The target is a carrier domain-containing protein from Pseudomonadota, possibly one domain of the full protein, with this sequence: MSARELWLKQALSELLEVDAAQISVTQTFAEQGVDSLIGLRLTRKLEDALGVEVDLEWLFDHPSIHALAQFLDSRFGALDATPSRMDHQRRIDA

The starting binder is a nanobody (VHH): QVQLQESGGGLVQAGGSLRLSCAASEHILNIDAMGWFRQAPGKEREFVAAIIWLIGTTYYADSVKGRFTISRDNAKRTQYLQMSSLKPEDTAVYYCAAIVGLLRPDYLESYDYWGQGTQVTVSS

Residues are numbered sequentially along each chain, not by an antibody scheme. All structures and statements about binding here come from computation, not experiment.

The site on the target is mostly helical. It offers nonpolar side chains at F29, A30, L37, L40, L56, L59 and F60, along with G39, the small polar S36 and the acidic E57 and D61. A loop contributes V34 and a further acid, D35. The nanobody meets this surface with D32 in CDR1, I55 and Y59 in CDR2, and L102, L103, R104 and P105 in CDR3. Each candidate carries one binder mutation and is compared with the parent, the best design so far.

I52T, in CDR2, is predicted to diminish binding sharply. The parent's I52 only grazes the target's S36 and F60, yet with threonine the model cannot place the binder reliably. Such light contacts do not explain so large a loss, though a smaller, more polar side chain may support the loop less well.

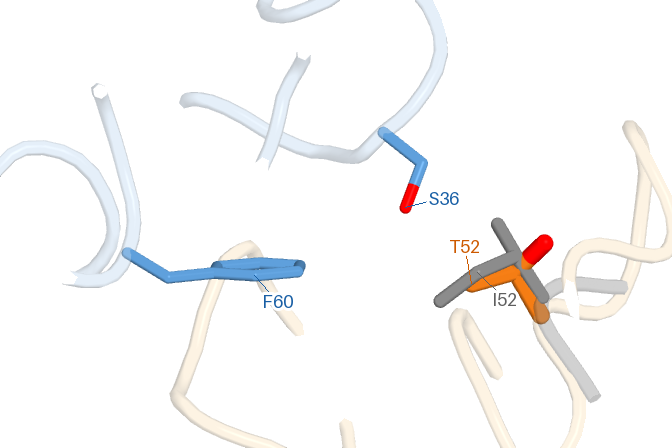
The binder's I52T mutation beside target S36 and F60, with the old side chain in gray, the new one in orange and target residues in blue. The close-ups each come from a single predicted structure, whose polar contacts are dashed; the discussion ignores those that don't recur across predictions.

With D32S, in CDR1, computed binding goes far down. The parent's D32 lies against the target's D35 and S36, and hydrogen-bonds to both the backbone and the side chain of S36. Serine removes the like charge next to D35, but no dependable complex emerges. The hydrogen bonds probably outweigh the repulsion.

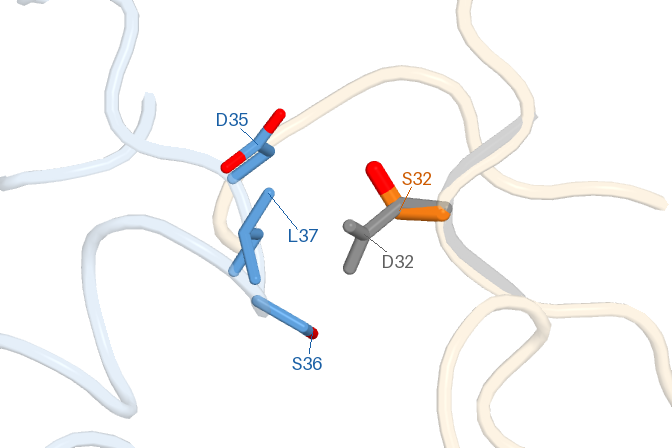
D32S laid onto the parent's pose, with target D35, S36 and L37.

The CDR3 mutation L102K is predicted to bind much worse. L102 touches the target's F29, V34, D35, S36, L56, L59 and F60, and its backbone hydrogen-bonds to that of V34. Lysine leaves the binding mode uncertain, plausibly because burying a charge in this largely nonpolar pocket is costly, even with D35 nearby.

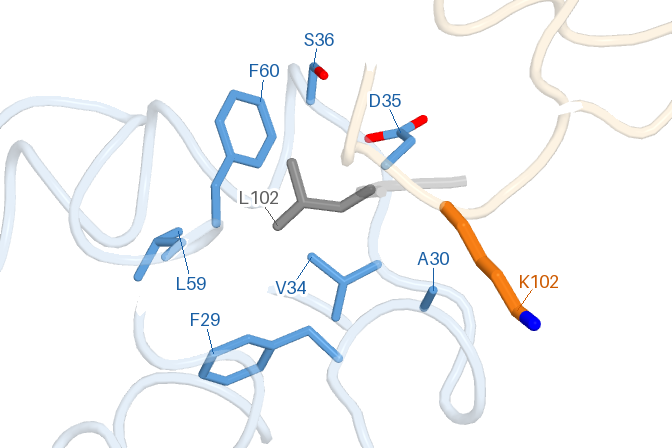
L102K superimposed on the parent's pose, among target F29, A30, V34, D35, S36, L59 and F60.

P105F, also in CDR3, is predicted to diminish binding greatly. The parent's proline rests against the target's F60. Two aromatic rings can pair well, but this candidate finds no convincing position on the target. Phenylalanine may be too bulky, or the loop may need proline's restraint on its backbone.

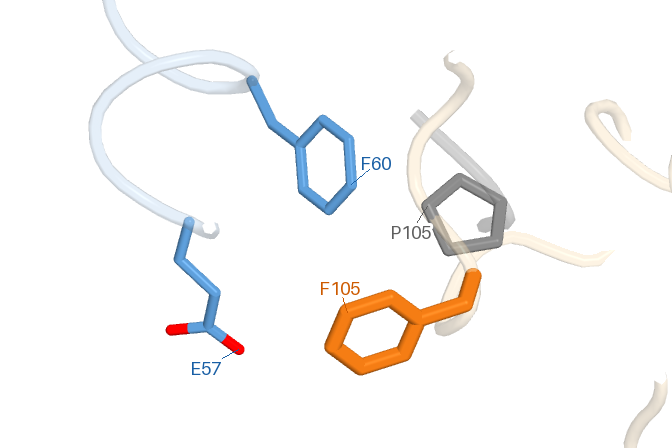
P105F near target E57 and F60.

Computed binding drops steeply with D32K. A positive charge could in principle attract the target's D35, but lysine cannot accept hydrogen bonds from S36 as aspartate can. The complex becomes poorly defined, suggesting that an opposite charge is no substitute for that local geometry.

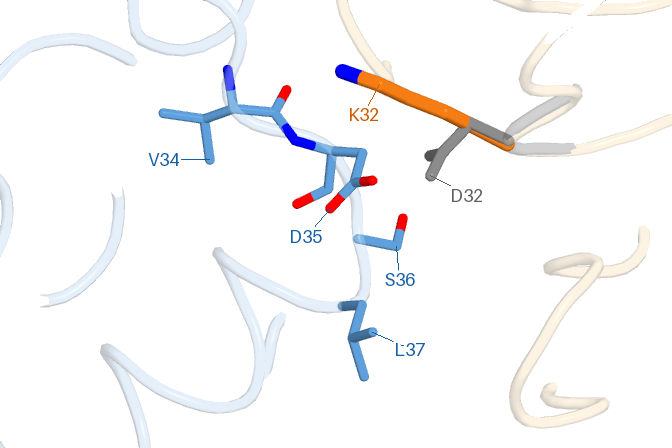
D32K placed on the parent's pose, with target V34, D35, S36 and L37.

D32E is predicted to bind far worse than the parent. Glutamate keeps the carboxylate and adds just one methylene, yet the model no longer settles on a pose. The hydrogen bonds to the target's S36 seem to need the acid at exactly aspartate's reach.

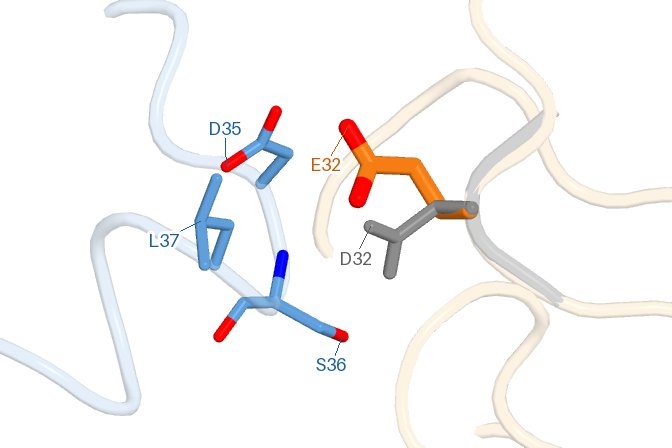
D32E overlaid on the parent's pose, beside target D35, S36 and L37.

With G101N, in CDR3, computed binding goes down. The glycine lightly brushes the target's V34 and D35, whereas asparagine just reaches A30. Next door, the binder's L102 loses its contact with target F29. The polar side chain thus gains little and appears to disturb its neighbour's seating.

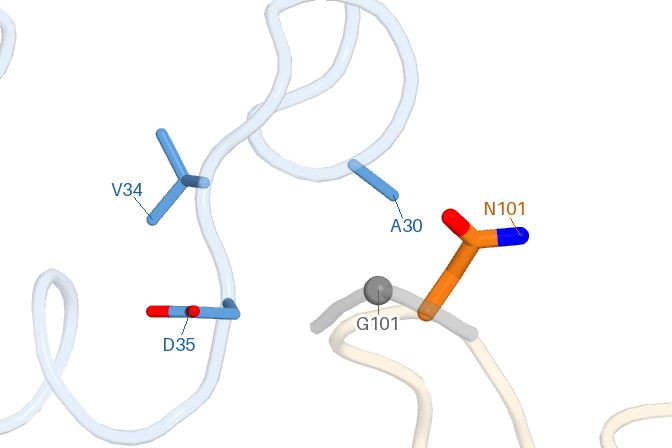
G101N with target A30, V34 and D35.

I55V, in CDR2, is predicted to bind worse. Isoleucine lies against the target's S36 and L40, while valine, one carbon shorter, gives no trustworthy placement. That carbon may be needed to span the distance to the helix surface.

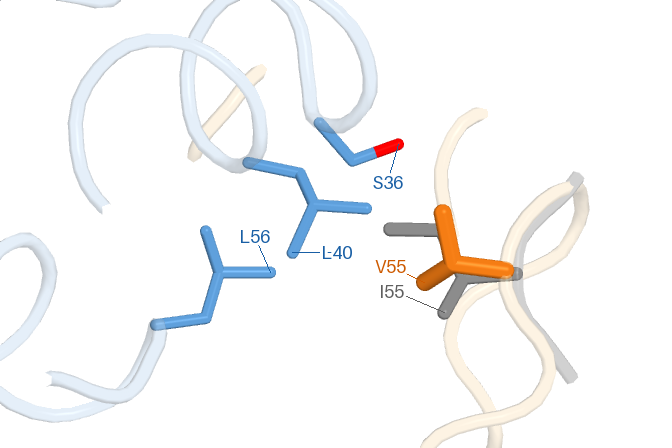
I55V beside target S36, L40 and L56.

P105Y is predicted to diminish binding severely. Like phenylalanine, tyrosine replaces proline's compact contact with target F60 and leaves the complex unresolved. Both results fit a need for small size or backbone rigidity, but they cannot tell us which.

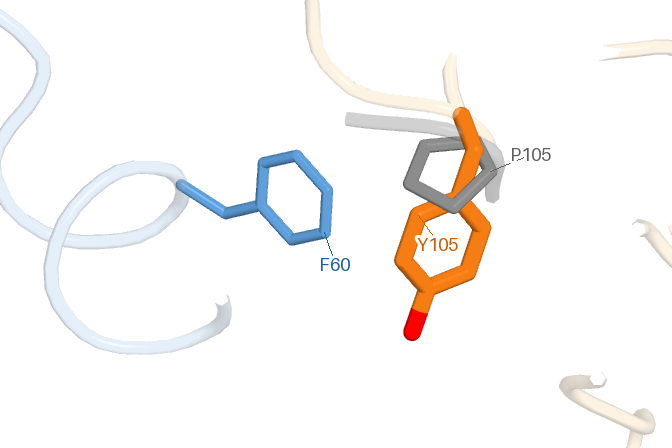
P105Y laid onto the parent's pose, next to target F60.

For D32T, computed binding falls a long way. Threonine can hydrogen-bond, but one hydroxyl on a branched side chain is probably a poor stand-in for the carboxylate that engages the target's S36. The binder again lacks a well-defined position.

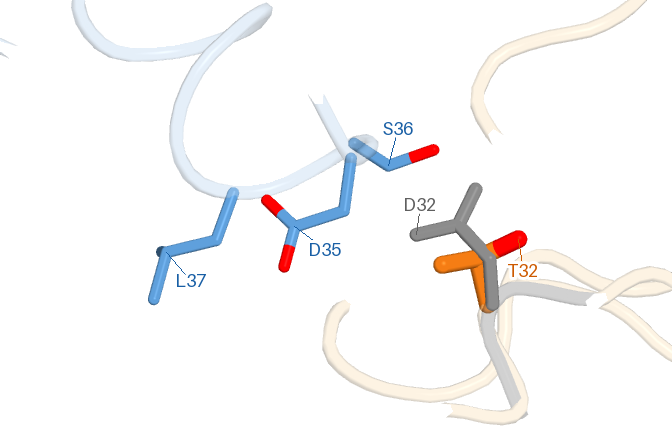
D32T superimposed on the parent's pose, with target D35, S36 and L37.

The G101D candidate is predicted to bind much worse. Glycine's faint contacts with target V34 and D35 give way to an uncertain complex. Aspartate is about the size of asparagine, so its greater cost may come from bringing a negative charge near D35.

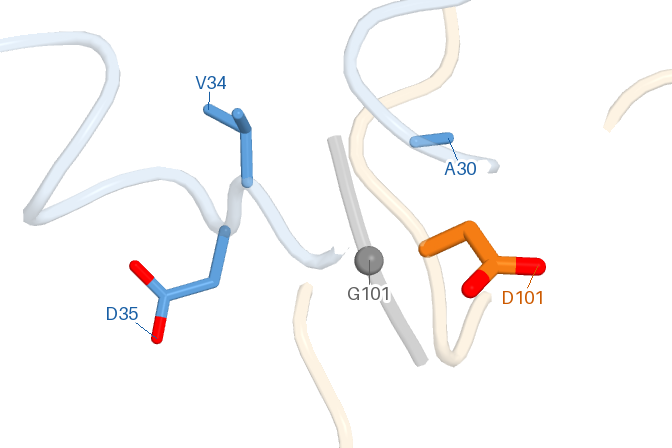
G101D near target A30, V34 and D35.

D32A sends computed binding far down. Alanine removes both the repulsion from target D35 and any side-chain hydrogen bonding to S36, and no reliable pose remains. Five different replacements now point to aspartate's particular length and chemistry as what this position needs.

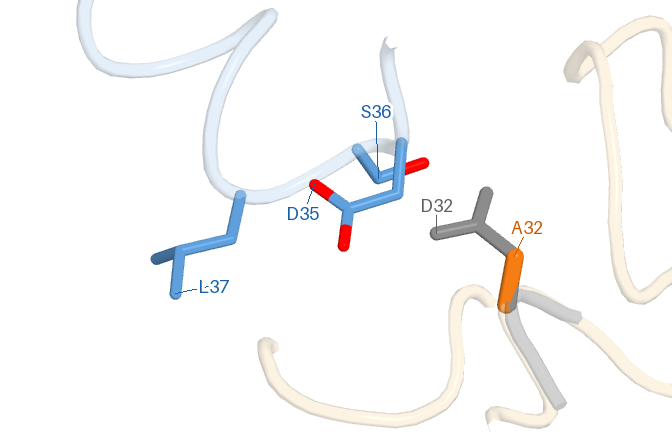
D32A placed on the parent's pose, beside target D35, S36 and L37.

I52L is predicted to boost binding. Where isoleucine only skims the target's S36 and F60, leucine sits firmly against F60. Nearby, the binder's L54 gains a contact with target D35, although I55 loses S36 and L102 loses F29. Leucine branches farther from the backbone, which may bring its nonpolar tip closer to the aromatic ring, something the short, polar threonine could not do. This candidate becomes the parent.

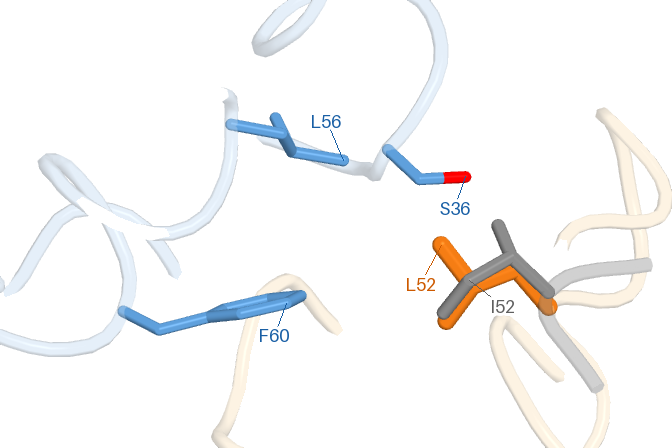
I52L with target S36, L56 and F60.

On the new parent, L102V is predicted to diminish binding sharply. L102 here touches the target's V34, D35, S36, L59 and F60 and retains its backbone hydrogen bond to V34. With valine, the model cannot dock the binder with any assurance. Being nonpolar is apparently not enough, and the side chain may also have to reach into the pocket.

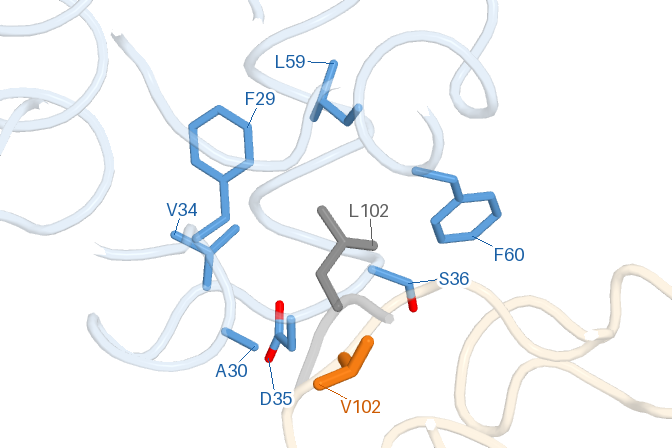
L102V overlaid on the parent's pose, among target F29, A30, V34, D35, S36, L59 and F60.

G101Y leaves computed binding about the same. In this parent the glycine only brushes target A30 and V34, while tyrosine lies against A30, G33 and V34. There is evidently room for a ring, so bulk alone is unlikely to explain the asparagine and aspartate results, though those came on the earlier parent. The added contacts bring no clear gain, and glycine stays.

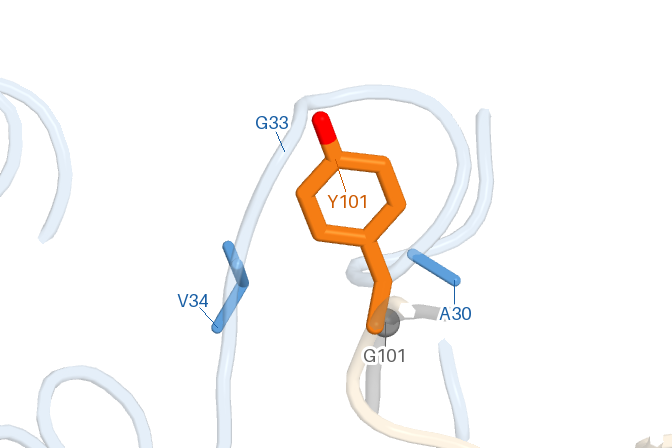
G101Y against target A30, G33 and V34.

R104L, in CDR3, is predicted to bind far worse. Arginine does two jobs, lying against the target's F60 and forming a salt bridge with D61. Leucine could offer nonpolar contact but no charge, and the pose becomes doubtful. The lost salt bridge is a likely cause, although the side chain's shape changes too.

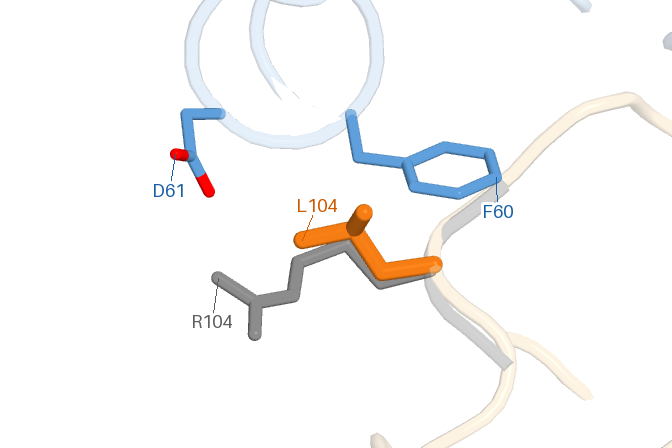
R104L laid onto the parent's pose, with target F60 and D61.

With L102F, computed binding goes up. Phenylalanine keeps leucine's contacts with target V34, D35, S36, L59 and F60 and adds F29, A30 and L56. The binder's I55 also regains its contact with S36. The backbone hydrogen bond to V34 no longer appears, but fuller occupation of the pocket seems to more than compensate. A large nonpolar side chain fits the evidence from lysine and valine as well. The mutation joins I52L in the parent.

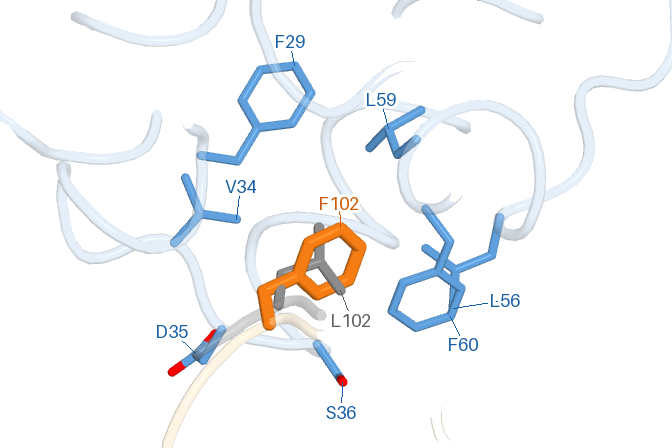
L102F among target F29, V34, D35, S36, L56, L59 and F60.

I55W is predicted to diminish binding greatly. The parent's I55 now contacts the target's S36, L37 and L40, and tryptophan yields no credible arrangement of the two proteins. Its double ring may crowd the helix. Together with the valine result, this suggests a narrow size preference.

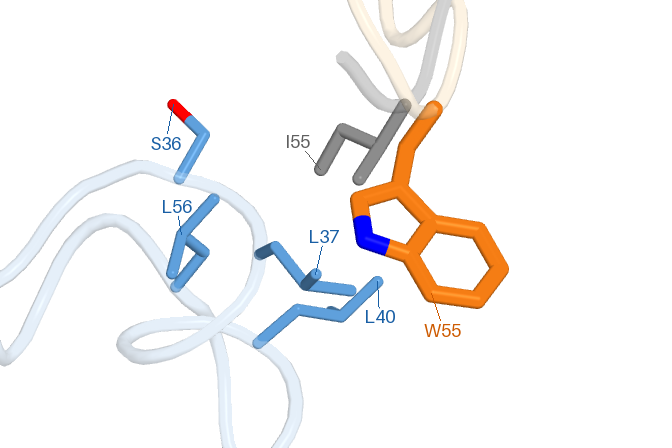
I55W beside target S36, L37, L40 and L56.

The CDR2 mutation L54Y is predicted to bind worse. Leucine rests against the target's D35 and L37, whereas tyrosine makes no consistent contact with the target, and the neighbouring I55 loses S36. The longer, rigid side chain may fit poorly here and shift the loop.

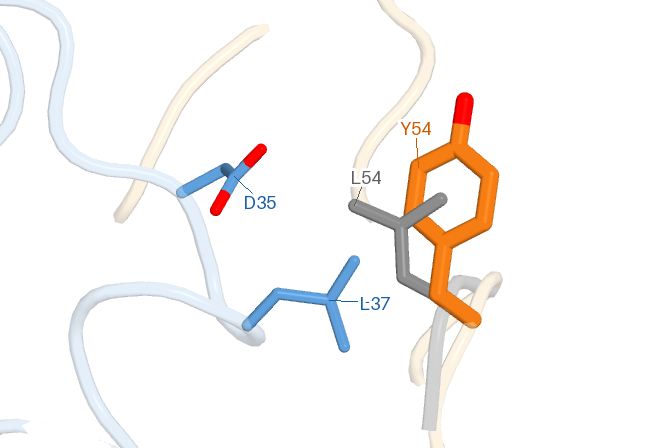
L54Y near target D35 and L37.

The best design overall carries I52L and L102F. It is predicted to bind far better than the starting nanobody, with moderate confidence in the modelled interface. Its sequence is: QVQLQESGGGLVQAGGSLRLSCAASEHILNIDAMGWFRQAPGKEREFVAAILWLIGTTYYADSVKGRFTISRDNAKRTQYLQMSSLKPEDTAVYYCAAIVGFLRPDYLESYDYWGQGTQVTVSS

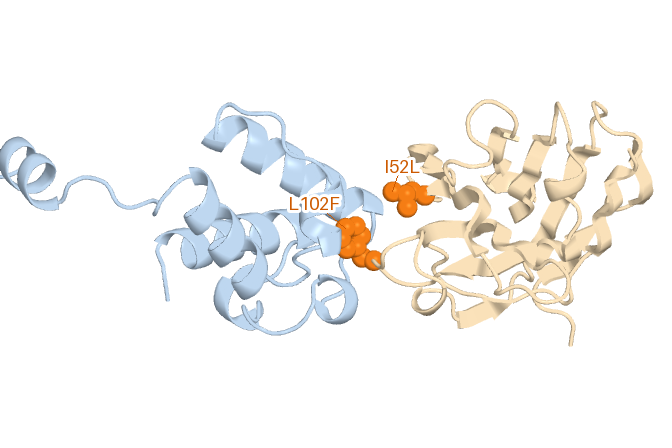
The whole final complex, with the target in pale blue, the binder in pale orange and the side chains that differ from the start as orange spheres.

For this target, the predictions favor close nonpolar packing combined with a few precisely placed polar groups. At the centre, binder position 102 does best with phenylalanine, which fills the pocket lined by target F29, A30, V34, L56, L59 and F60. The target's F60 is also met by the binder's L52, R104 and P105. Leucine at binder position 54 and isoleucine at 55 cover the stretch around target D35, S36, L37 and L40.

The favored polar anchors are the binder's D32, hydrogen-bonded to target S36 despite the nearby D35, and R104, paired with target D61. The binder's Y59, which begins against target F60, hydrogen-bonds to E57 in the final model, but no mutation tests its importance.

In the binder, the predictions argue against replacing D32, even with glutamate, and against trading R104 for a nonpolar residue. They also disfavor a short or charged side chain at 102, a small polar one at 52, a smaller or much larger one at 55, and aromatic rings at 54, 55 and 105. At 101, glycine is enough and tyrosine is tolerated, while asparagine and especially aspartate are best avoided.